Interface changes in a minibinder against a DUF2493 domain-containing protein

The target was a DUF2493 domain-containing protein from Eubacteriales.

Target sequence: MRVAIIGSRSITMDAYEDMVRFIPRGASEIVSGGAEGADQLAAEYARRASLPLKVFRPDYTRGGKSAPLQRNIQIVRYSDYVLALWDGRSRGTAHVIHHCIQEYTPIHVLIIRDGKLAETLFGQEDGHLLCPSAE

Starting binder sequence: QKKKKREELAEYILRKLRQIFHLSGDEAREELEDLKRVLRKSDVLDDDDVELIIEILEIFMDLAASGPPNPRNFRNFLRQFERFIRREFERRQ

The predicted pose of the binder on its target:
């Protein structure tokens, strides 16, 4: 299983232990964007777990200002599962979430506040719809 | 009283989202901006919770604007957002 670990540049190593609890047991390759923040936690996990690390960096010579967004699409399409560490503010992480939902890539979002896990979103679902009419 | 206001706000958010689903781009954006104003004036949630909800609403708008989404993914997103909203309003003491 190719597991992407991505997220906000504001994420620090304080979130590492919280993050590890959500990494699927079947992870065989870690995928990262190579940036600061959450991407550094991805690299550290791959190192500690002795897993391969695949890094997708922006190609500014081809993508110009949109290179980080194009890189994010590459990550989503390459990966079997995405773990996103989000400060609730970064637009780059919001774009990854958007593409995962649009392309059927499983995603789990960890909301990080003050260096610690505050909330989770979009975890695995077995059932199809819990219909809004169930309200 | 504060618990009742939270429940009313949660119902308002969810109802507004269902309405936005049936609107065109400019109308949908206008309704979303109105919803953001209601959220920011509310005194029943922390500022951090309000801003998180707003960012998730912007993801919803980005999905709607990106062309026709996979309908199953879109319904799944709405359902998970609905669960999140209800959880946030219940957890808020």
């Amino acid at each position: 299983m190719r597991v992407a670990i991505i997220g906000s540049r504001s994420i620090t190593m304080d979130a590492y232990e919280d993050m590890v609890r959500f990494i699927p047991r079947g992870a065989s390759e870690i995928v990262s964007g190579g940036a600061e923040g959450a991407d550094q936690l991805a690299a550290e996990y791959a190192r500690r777990a002795s897993l391969p690390l695949k890094v997708f960096r922006p190609d500014y010579t081809r993508g110009g200002k949109s290179a980080p967004l194009q890189r994010n699409i590459q990550i989503v399409r390459y990966s079997d599962y995405v773990l996103a560490l989000w400060d609730g503010r970064s637009r780059g992480t919001a774009h990854v979430i958007h593409h995962c939902i649009q392309e059927y890539t499983p995603i789990h979002v960890l909301i990080i506040r003050d260096g610690k896990l505050a909330e989770t979103l979009f975890g695995q679902e077995d059932g199809h719809l819990l219909c809004p009419s169930a309200e | 009283q504060k618990k009742k206001k939270r429940e009313e706000l949660a119902e308002y958010i969810l109802r507004k989202l269902r309405q936005i689903f049936h609107l065109s781009g400019d109308e949908a954006r206008e309704e979303l901006e109105d919803l953001k104003r209601v959220l920011r004036k509310s005194d029943v949630l922390d500022d951090d919770d309000v801003e998180l909800i707003i960012e998730i609403l912007e993801i919803f708008m980005d999905l709607a604007a990106s062309g026709p989404p996979n309908p199953r993914n879109f319904r799944n997103f709405l359902r998970q957002f609905e669960r999140f909203i209800r959880r946030e309003f219940e957890r808020r003491q």

All structures were computer models, and every effect on binding was predicted from them rather than measured.

Round 1. Gln80Asn left predicted binding essentially unchanged. In binder helix 4, Gln80 lay against target Phe122 and hydrogen-bonded to its backbone. The shorter asparagine still touched Phe122 but lost the bond, which apparently counted for little in this pose. The starting sequence remained the working design.

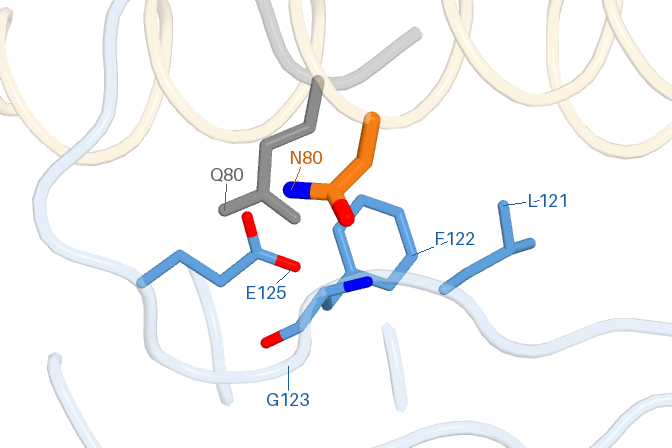
Gln80Asn beside target Leu121, Phe122, Gly123 and Glu125, with the old side chain in gray, the new one in orange and target residues in blue. Only one of the repeated predictions is pictured each time, with dashes for its possible hydrogen bonds; the text goes by what most predictions agree on, which may be fewer bonds.

Round 2. Phe81Leu ranked about level with the working design and was not kept. Neither the aromatic ring nor the smaller leucine made a lasting contact with the target from this helix 4 position.

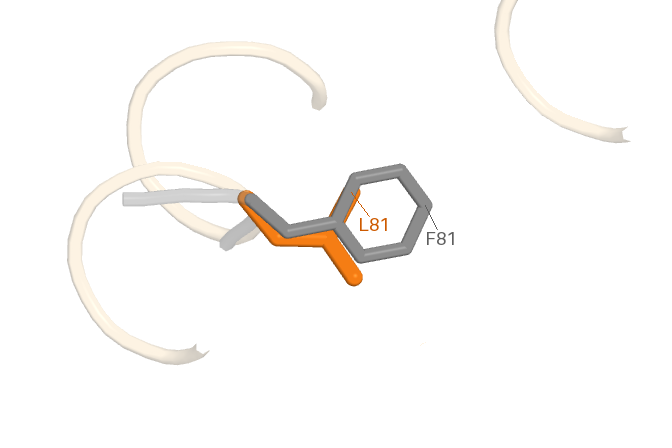
Phe81Leu, with no target residue near enough to draw.

Round 3. Leu63Ile greatly improved predicted binding and was carried forward. Both isomers sat against target His98 and Ile101 from binder helix 3, but the pose shifted: binder Phe60 now met target Ile101 and Phe122, and binder Phe77 reached target Ile107. Isoleucine branches closer to the backbone than leucine, and that shape may have let the helices settle with more nonpolar surface buried.

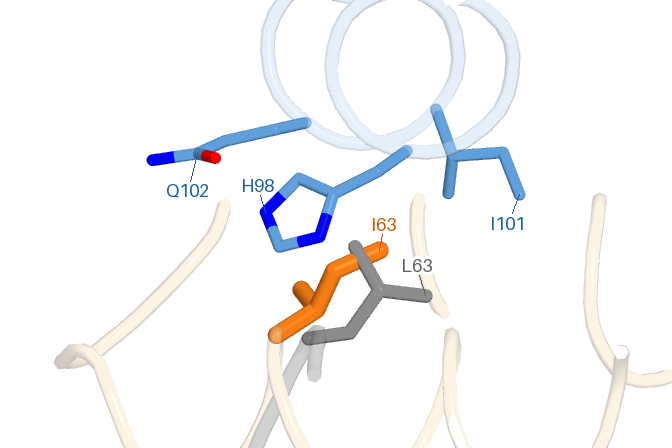
Leu63Ile with target His98, Ile101 and Gln102.

Round 4. Asp48Arg + Glu55Ile + Asn70Asp ranked higher and became the working design. In helix 3, residue 48 gave up a salt bridge to target Arg89, kept its backbone hydrogen bond to target Arg113, and now lay along that arginine despite their like charges. Ile55 retained the contact with target Trp86 and added one with Arg89, while loop residue 70 stayed unengaged. Binder Leu52, Ile56 and Ile63 also picked up target Gly88, Ile97 and Gln102, respectively. A nonpolar neighbor plausibly suited Trp86, but no change could be credited alone.

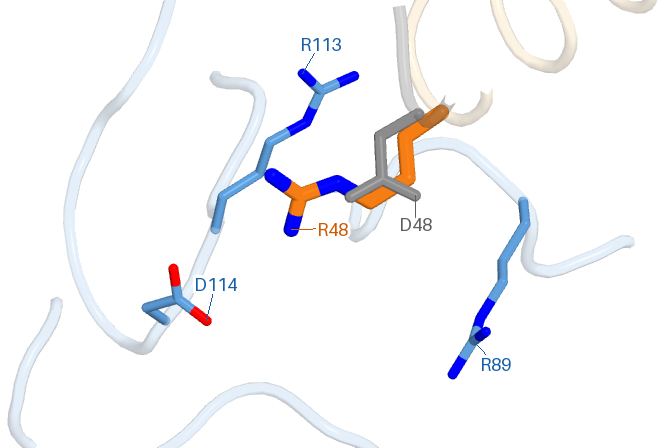
Asp48Arg with target Arg89, Arg113 and Asp114.

Round 5. Phe60Asp had a strongly negative predicted effect and was discarded. The helix 3 phenylalanine had covered target Ile101 and Phe122, whereas the variant could not be placed reliably on the target. The likely problem was replacing a large ring with a short carboxylate, which is costly to strip of water against a hydrophobic patch.

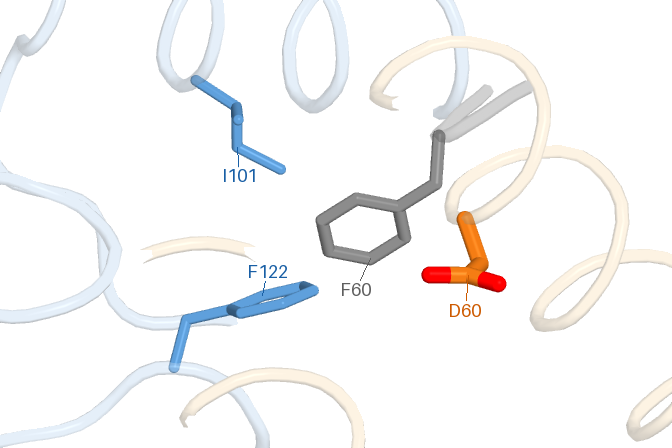
Phe60Asp with target Ile101 and Phe122.

Round 6. Arg83Lys made no appreciable difference to predicted binding, and the working design stood. Arg83 in helix 4 had hydrogen-bonded to target Gln124. Lysine preserved the charge but found no regular partner, suggesting that the bond was dispensable.

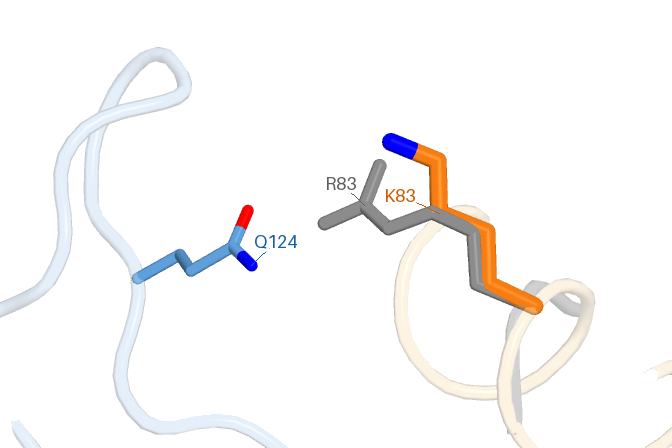
Arg83Lys near target Gln124.

Round 7. Asp46Thr + Asp47Ser + Leu52Thr ranked about the same and was set aside. Residues 46 and 47, where helix 3 began, held no stable target contact in either form. Leu52 had rested on target Trp86, Gly88 and Ile111; threonine lost Ile111 but hydrogen-bonded to the Gly88 backbone and to target Arg113. Those polar bonds may have offset the thinner packing, as binder Ile56 and Phe84 also let go of target Ile97 and Thr120, respectively.

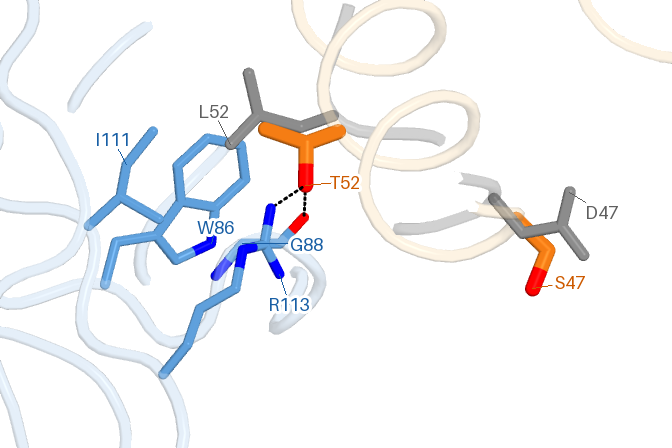
Leu52Thr and Asp47Ser with target Trp86, Gly88, Ile111 and Arg113.

Round 8. Arg48Asn + Pro68Lys + Gln80Asn ranked far lower and was dropped. No dependable pose emerged, so only the old contacts offered clues. Arg48 had leaned on target Arg113, loop residue Pro68 had no steady partner, and Gln80 had by now touched target Phe122 and Gln124 and bonded to the backbone of Gly123 and Gln124. Gln80Asn was harmless in round 1, but that preceded the shift in pose, so the cause remained open.

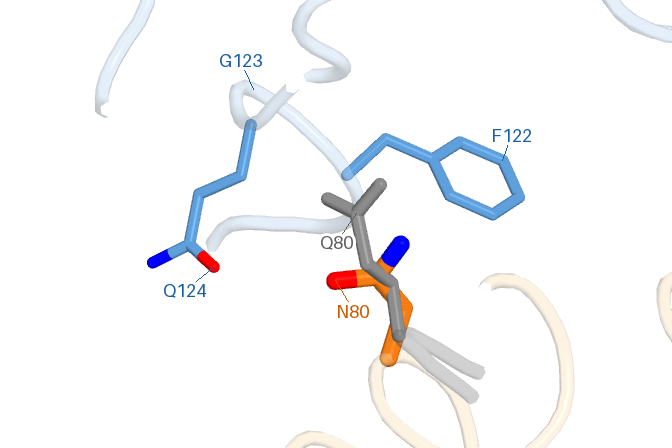
Gln80Asn, overlaid on the earlier design's pose, with target Phe122, Gly123 and Gln124.

Round 9. With Phe60Ile + Pro68Phe + Arg83His, predicted binding was sharply reduced, and none was kept. Ile60 failed to hold target Ile101 and Phe122, His83 lost the bond to target Gln124, and residue 68 remained unengaged. Binder Leu52 and Ile56 also shed packing, and a new salt bridge from binder Glu58 to target Arg91 did not rescue the variant. Together with round 5, this suggested that position 60 needed the ring's reach as well as hydrophobicity, though the accompanying changes could have contributed.

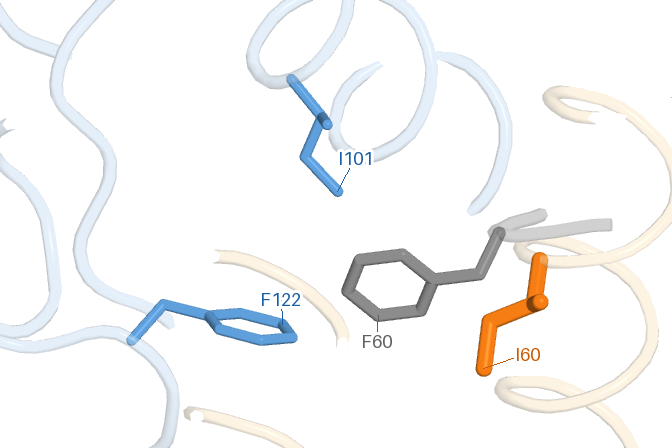
Phe60Ile with target Ile101 and Phe122.

Round 10. The predicted effect of Glu51Asp + Ile63Val + Glu88Asn was neutral, leaving the working design in place. Val63 touched target His98, Ile101 and Gln102 just as isoleucine had, consistent with a preference for β-branching there. In helix 4, Asn88 replaced a like-charge approach to target Glu119 with a hydrogen bond, while residue 51 in helix 3 had no partner. Any benefit may have been canceled elsewhere, since binder Asp49 came near Glu119 and binder Ile55 and Ile56 lost some packing.

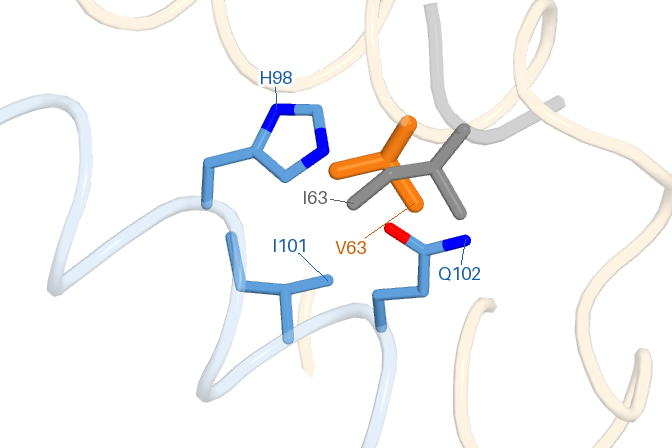
Ile63Val with target His98, Ile101 and Gln102.

Round 11. Pro69Tyr + Arg87His + Glu88Ile improved predicted binding, and all three were adopted. In helix 4, Arg87 had formed a salt bridge with target Glu119 and bonded to the Thr120 backbone; histidine simply hydrogen-bonded to Glu119. Ile88 nestled against that same glutamate, removing a likely repulsion. Loop residue 69 only grazed target Gln102 before and after, but nearby the backbone of binder Pro68 bonded to Gln102, and binder Asn73 to the backbone of target Ile101. Removing the charge at 88 had brought no net gain in round 10, so the new packing or these bonds may also have mattered.

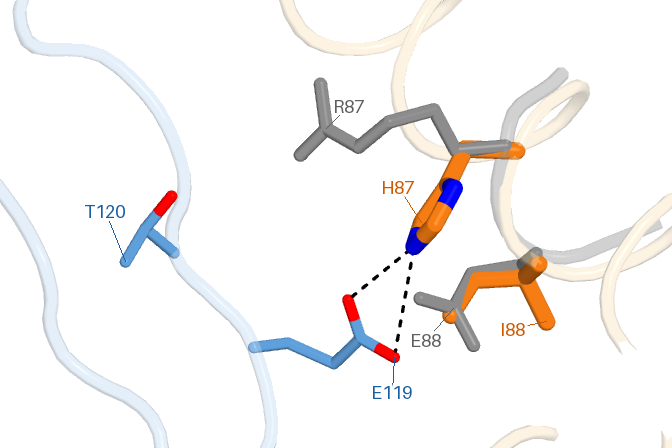
Arg87His and Glu88Ile with target Glu119 and Thr120.

Round 12. Tyr69Ser + Asn73Lys + Arg83Asp ranked alongside the working design without replacing it. Lys73 in helix 4 stayed against target Tyr104 but lost the bond to Ile101, and Asp83 gave up a faint contact with target Gly127. The binder loop traded the bond from Pro68 to target Gln102 for backbone bonds from Ser69 and Asp70 to Tyr104, apparently an even exchange.

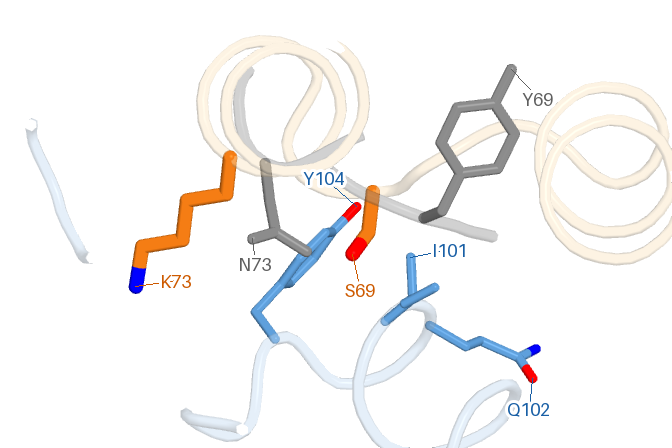
Asn73Lys and Tyr69Ser with target Ile101, Gln102 and Tyr104.

Round 13. Lys5Glu left predicted binding much as it was and was not retained. This helix 1 position did not engage the target with either charge. Binder Ile56 lost touch with target Leu121, at no evident cost.

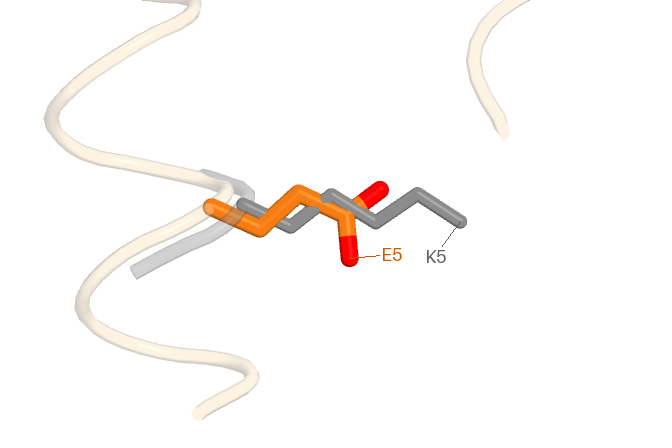
Lys5Glu, with no target residue within drawing distance.

Round 14. Arg48Glu + Arg79Met + Arg83Lys was neutral in the predictions and was not taken forward. Glu48 turned the like-charge pairing with target Arg113 into a salt bridge, but sacrificed the one Arg48 had by then formed with target Asp114. Met79 in helix 4 lost a salt bridge to target Asp126, and Lys83 had no lasting contact. With opposite charges adjacent on the target, position 48 seemed able to find a partner either way.

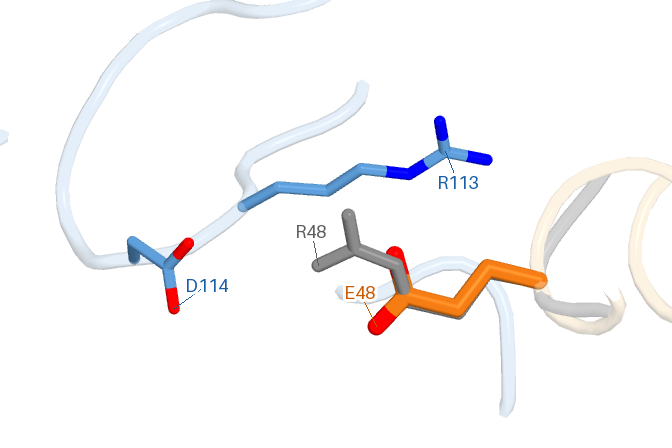
Arg48Glu with target Arg113 and Asp114.

Round 15. Ile55Glu + Arg79Lys + His87Phe ranked far below the working design and was rejected. Glu55 still touched target Trp86 but exchanged packing on Arg89 for a salt bridge to target Arg91, and binder Leu52 came away from target Gly88. Lys79 lost the bridge to target Asp126, while Phe87 lay against target Glu119 with no side-chain hydrogen bond to offer. Since round 14 had tolerated losing the Asp126 bridge, positions 55 and 87 were the likelier causes.

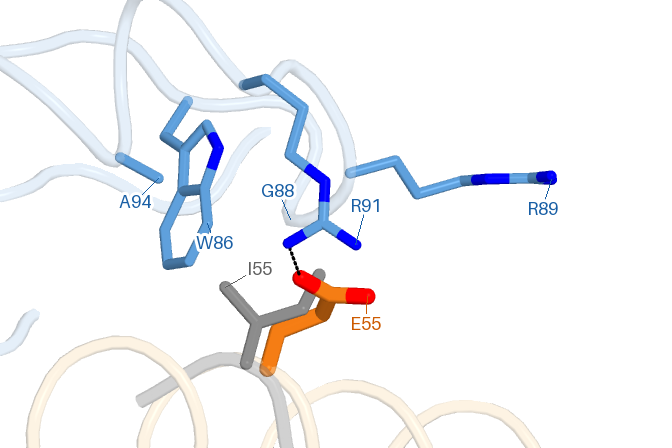
Ile55Glu with target Trp86, Gly88, Arg89, Arg91 and Ala94.

Round 16. After Arg79Glu, predicted binding was about unchanged, so arginine stayed. The charge reversal broke the salt bridge to target Asp126, while binder Asp70 gained contact with target Tyr104 and binder Ile56 slipped off target Leu121. This single change supported the view that the bridge contributed little.

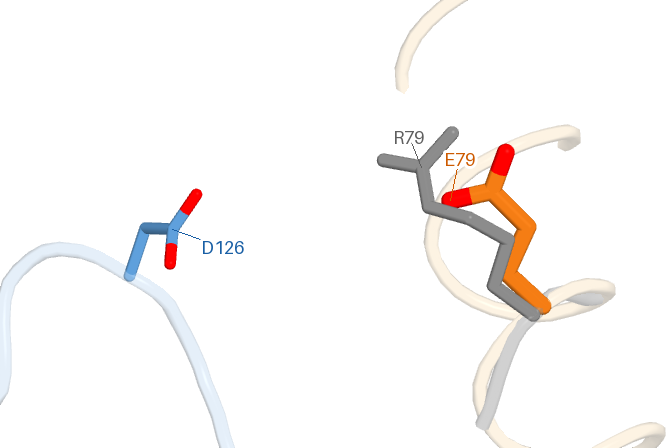
Arg79Glu near target Asp126.

Round 17. Asp49Ala + Ile55Met + Asp62Ala, all in helix 3, greatly reduced predicted binding and went no further. Ala49 lost the salt bridge to target Arg113. Met55 kept isoleucine's contacts with target Trp86 and Arg89, and residue 62 only brushed target His98 in either form. Binder Arg48, Leu52 and Phe60 also parted from target Asp114, Gly88 and Ile101, respectively. Asp49 may have anchored this helix, although the flexible methionine or the change at 62 could have shared the blame.

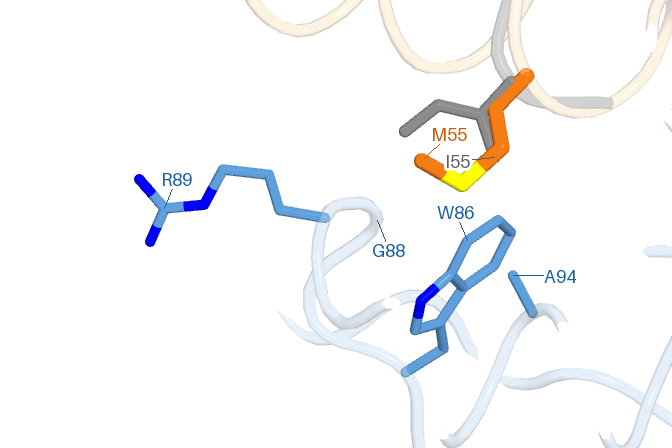
Ile55Met with target Trp86, Gly88, Arg89 and Ala94.

Round 18. Arg91Lys ranked roughly equal to the working design and was not adopted. Near the binder's C-terminus, either residue formed a salt bridge with target Glu119 while sitting close to the like-charged target Arg113, so the two cations appeared interchangeable.

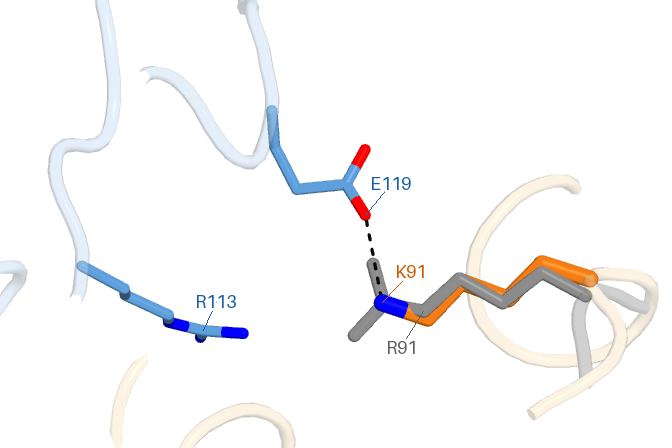
Binder Arg91Lys with target Arg113 and Glu119.

The best design overall came from round 11. It carried Asp48Arg + Glu55Ile + Leu63Ile + Pro69Tyr + Asn70Asp + Arg87His + Glu88Ile, ranked far higher than the start, and had a confidently predicted interface.

Final binder sequence: QKKKKREELAEYILRKLRQIFHLSGDEAREELEDLKRVLRKSDVLDDRDVELIIIILEIFMDIAASGPYDPRNFRNFLRQFERFIRHIFERRQ

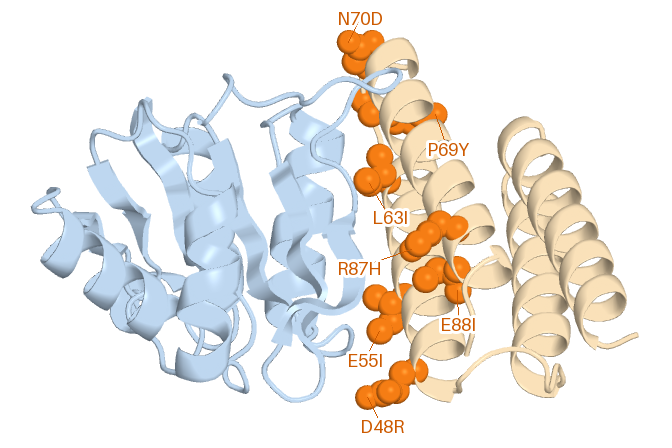
The final complex, with the target in pale blue, the binder in pale orange and side chains that differ from the start as orange spheres.

The predictions favored a hydrophobic face across binder helices 3 and 4. The best-supported choices were a β-branched residue at 63, against target His98, Ile101 and Gln102, and phenylalanine at 60, over target Ile101 and Phe122. Binder Leu52, Ile55 and Ile56 gathered around target Trp86, with threonine tolerated at 52. Binder Ile59, Phe77 and Phe84 completed the face, though, like Ile56, they were never varied.

Around that face, the favored design offered Asp49 to target Arg113, Gln80 to the target backbone at Gly123 and Gln124, and a hydrogen-bonding His87 and uncharged Ile88 to target Glu119. These preferences were less certain because they rested on combined changes. Binder positions 48, 79 and 83 accepted either charge, and 91 took either arginine or lysine.

The predictions argued most directly against aspartate at binder position 60 and leucine at 63. More tentatively, they discouraged a smaller aliphatic residue at 60, removing the acid at 49, returning glutamate to 55, or putting a nonpolar ring at 87.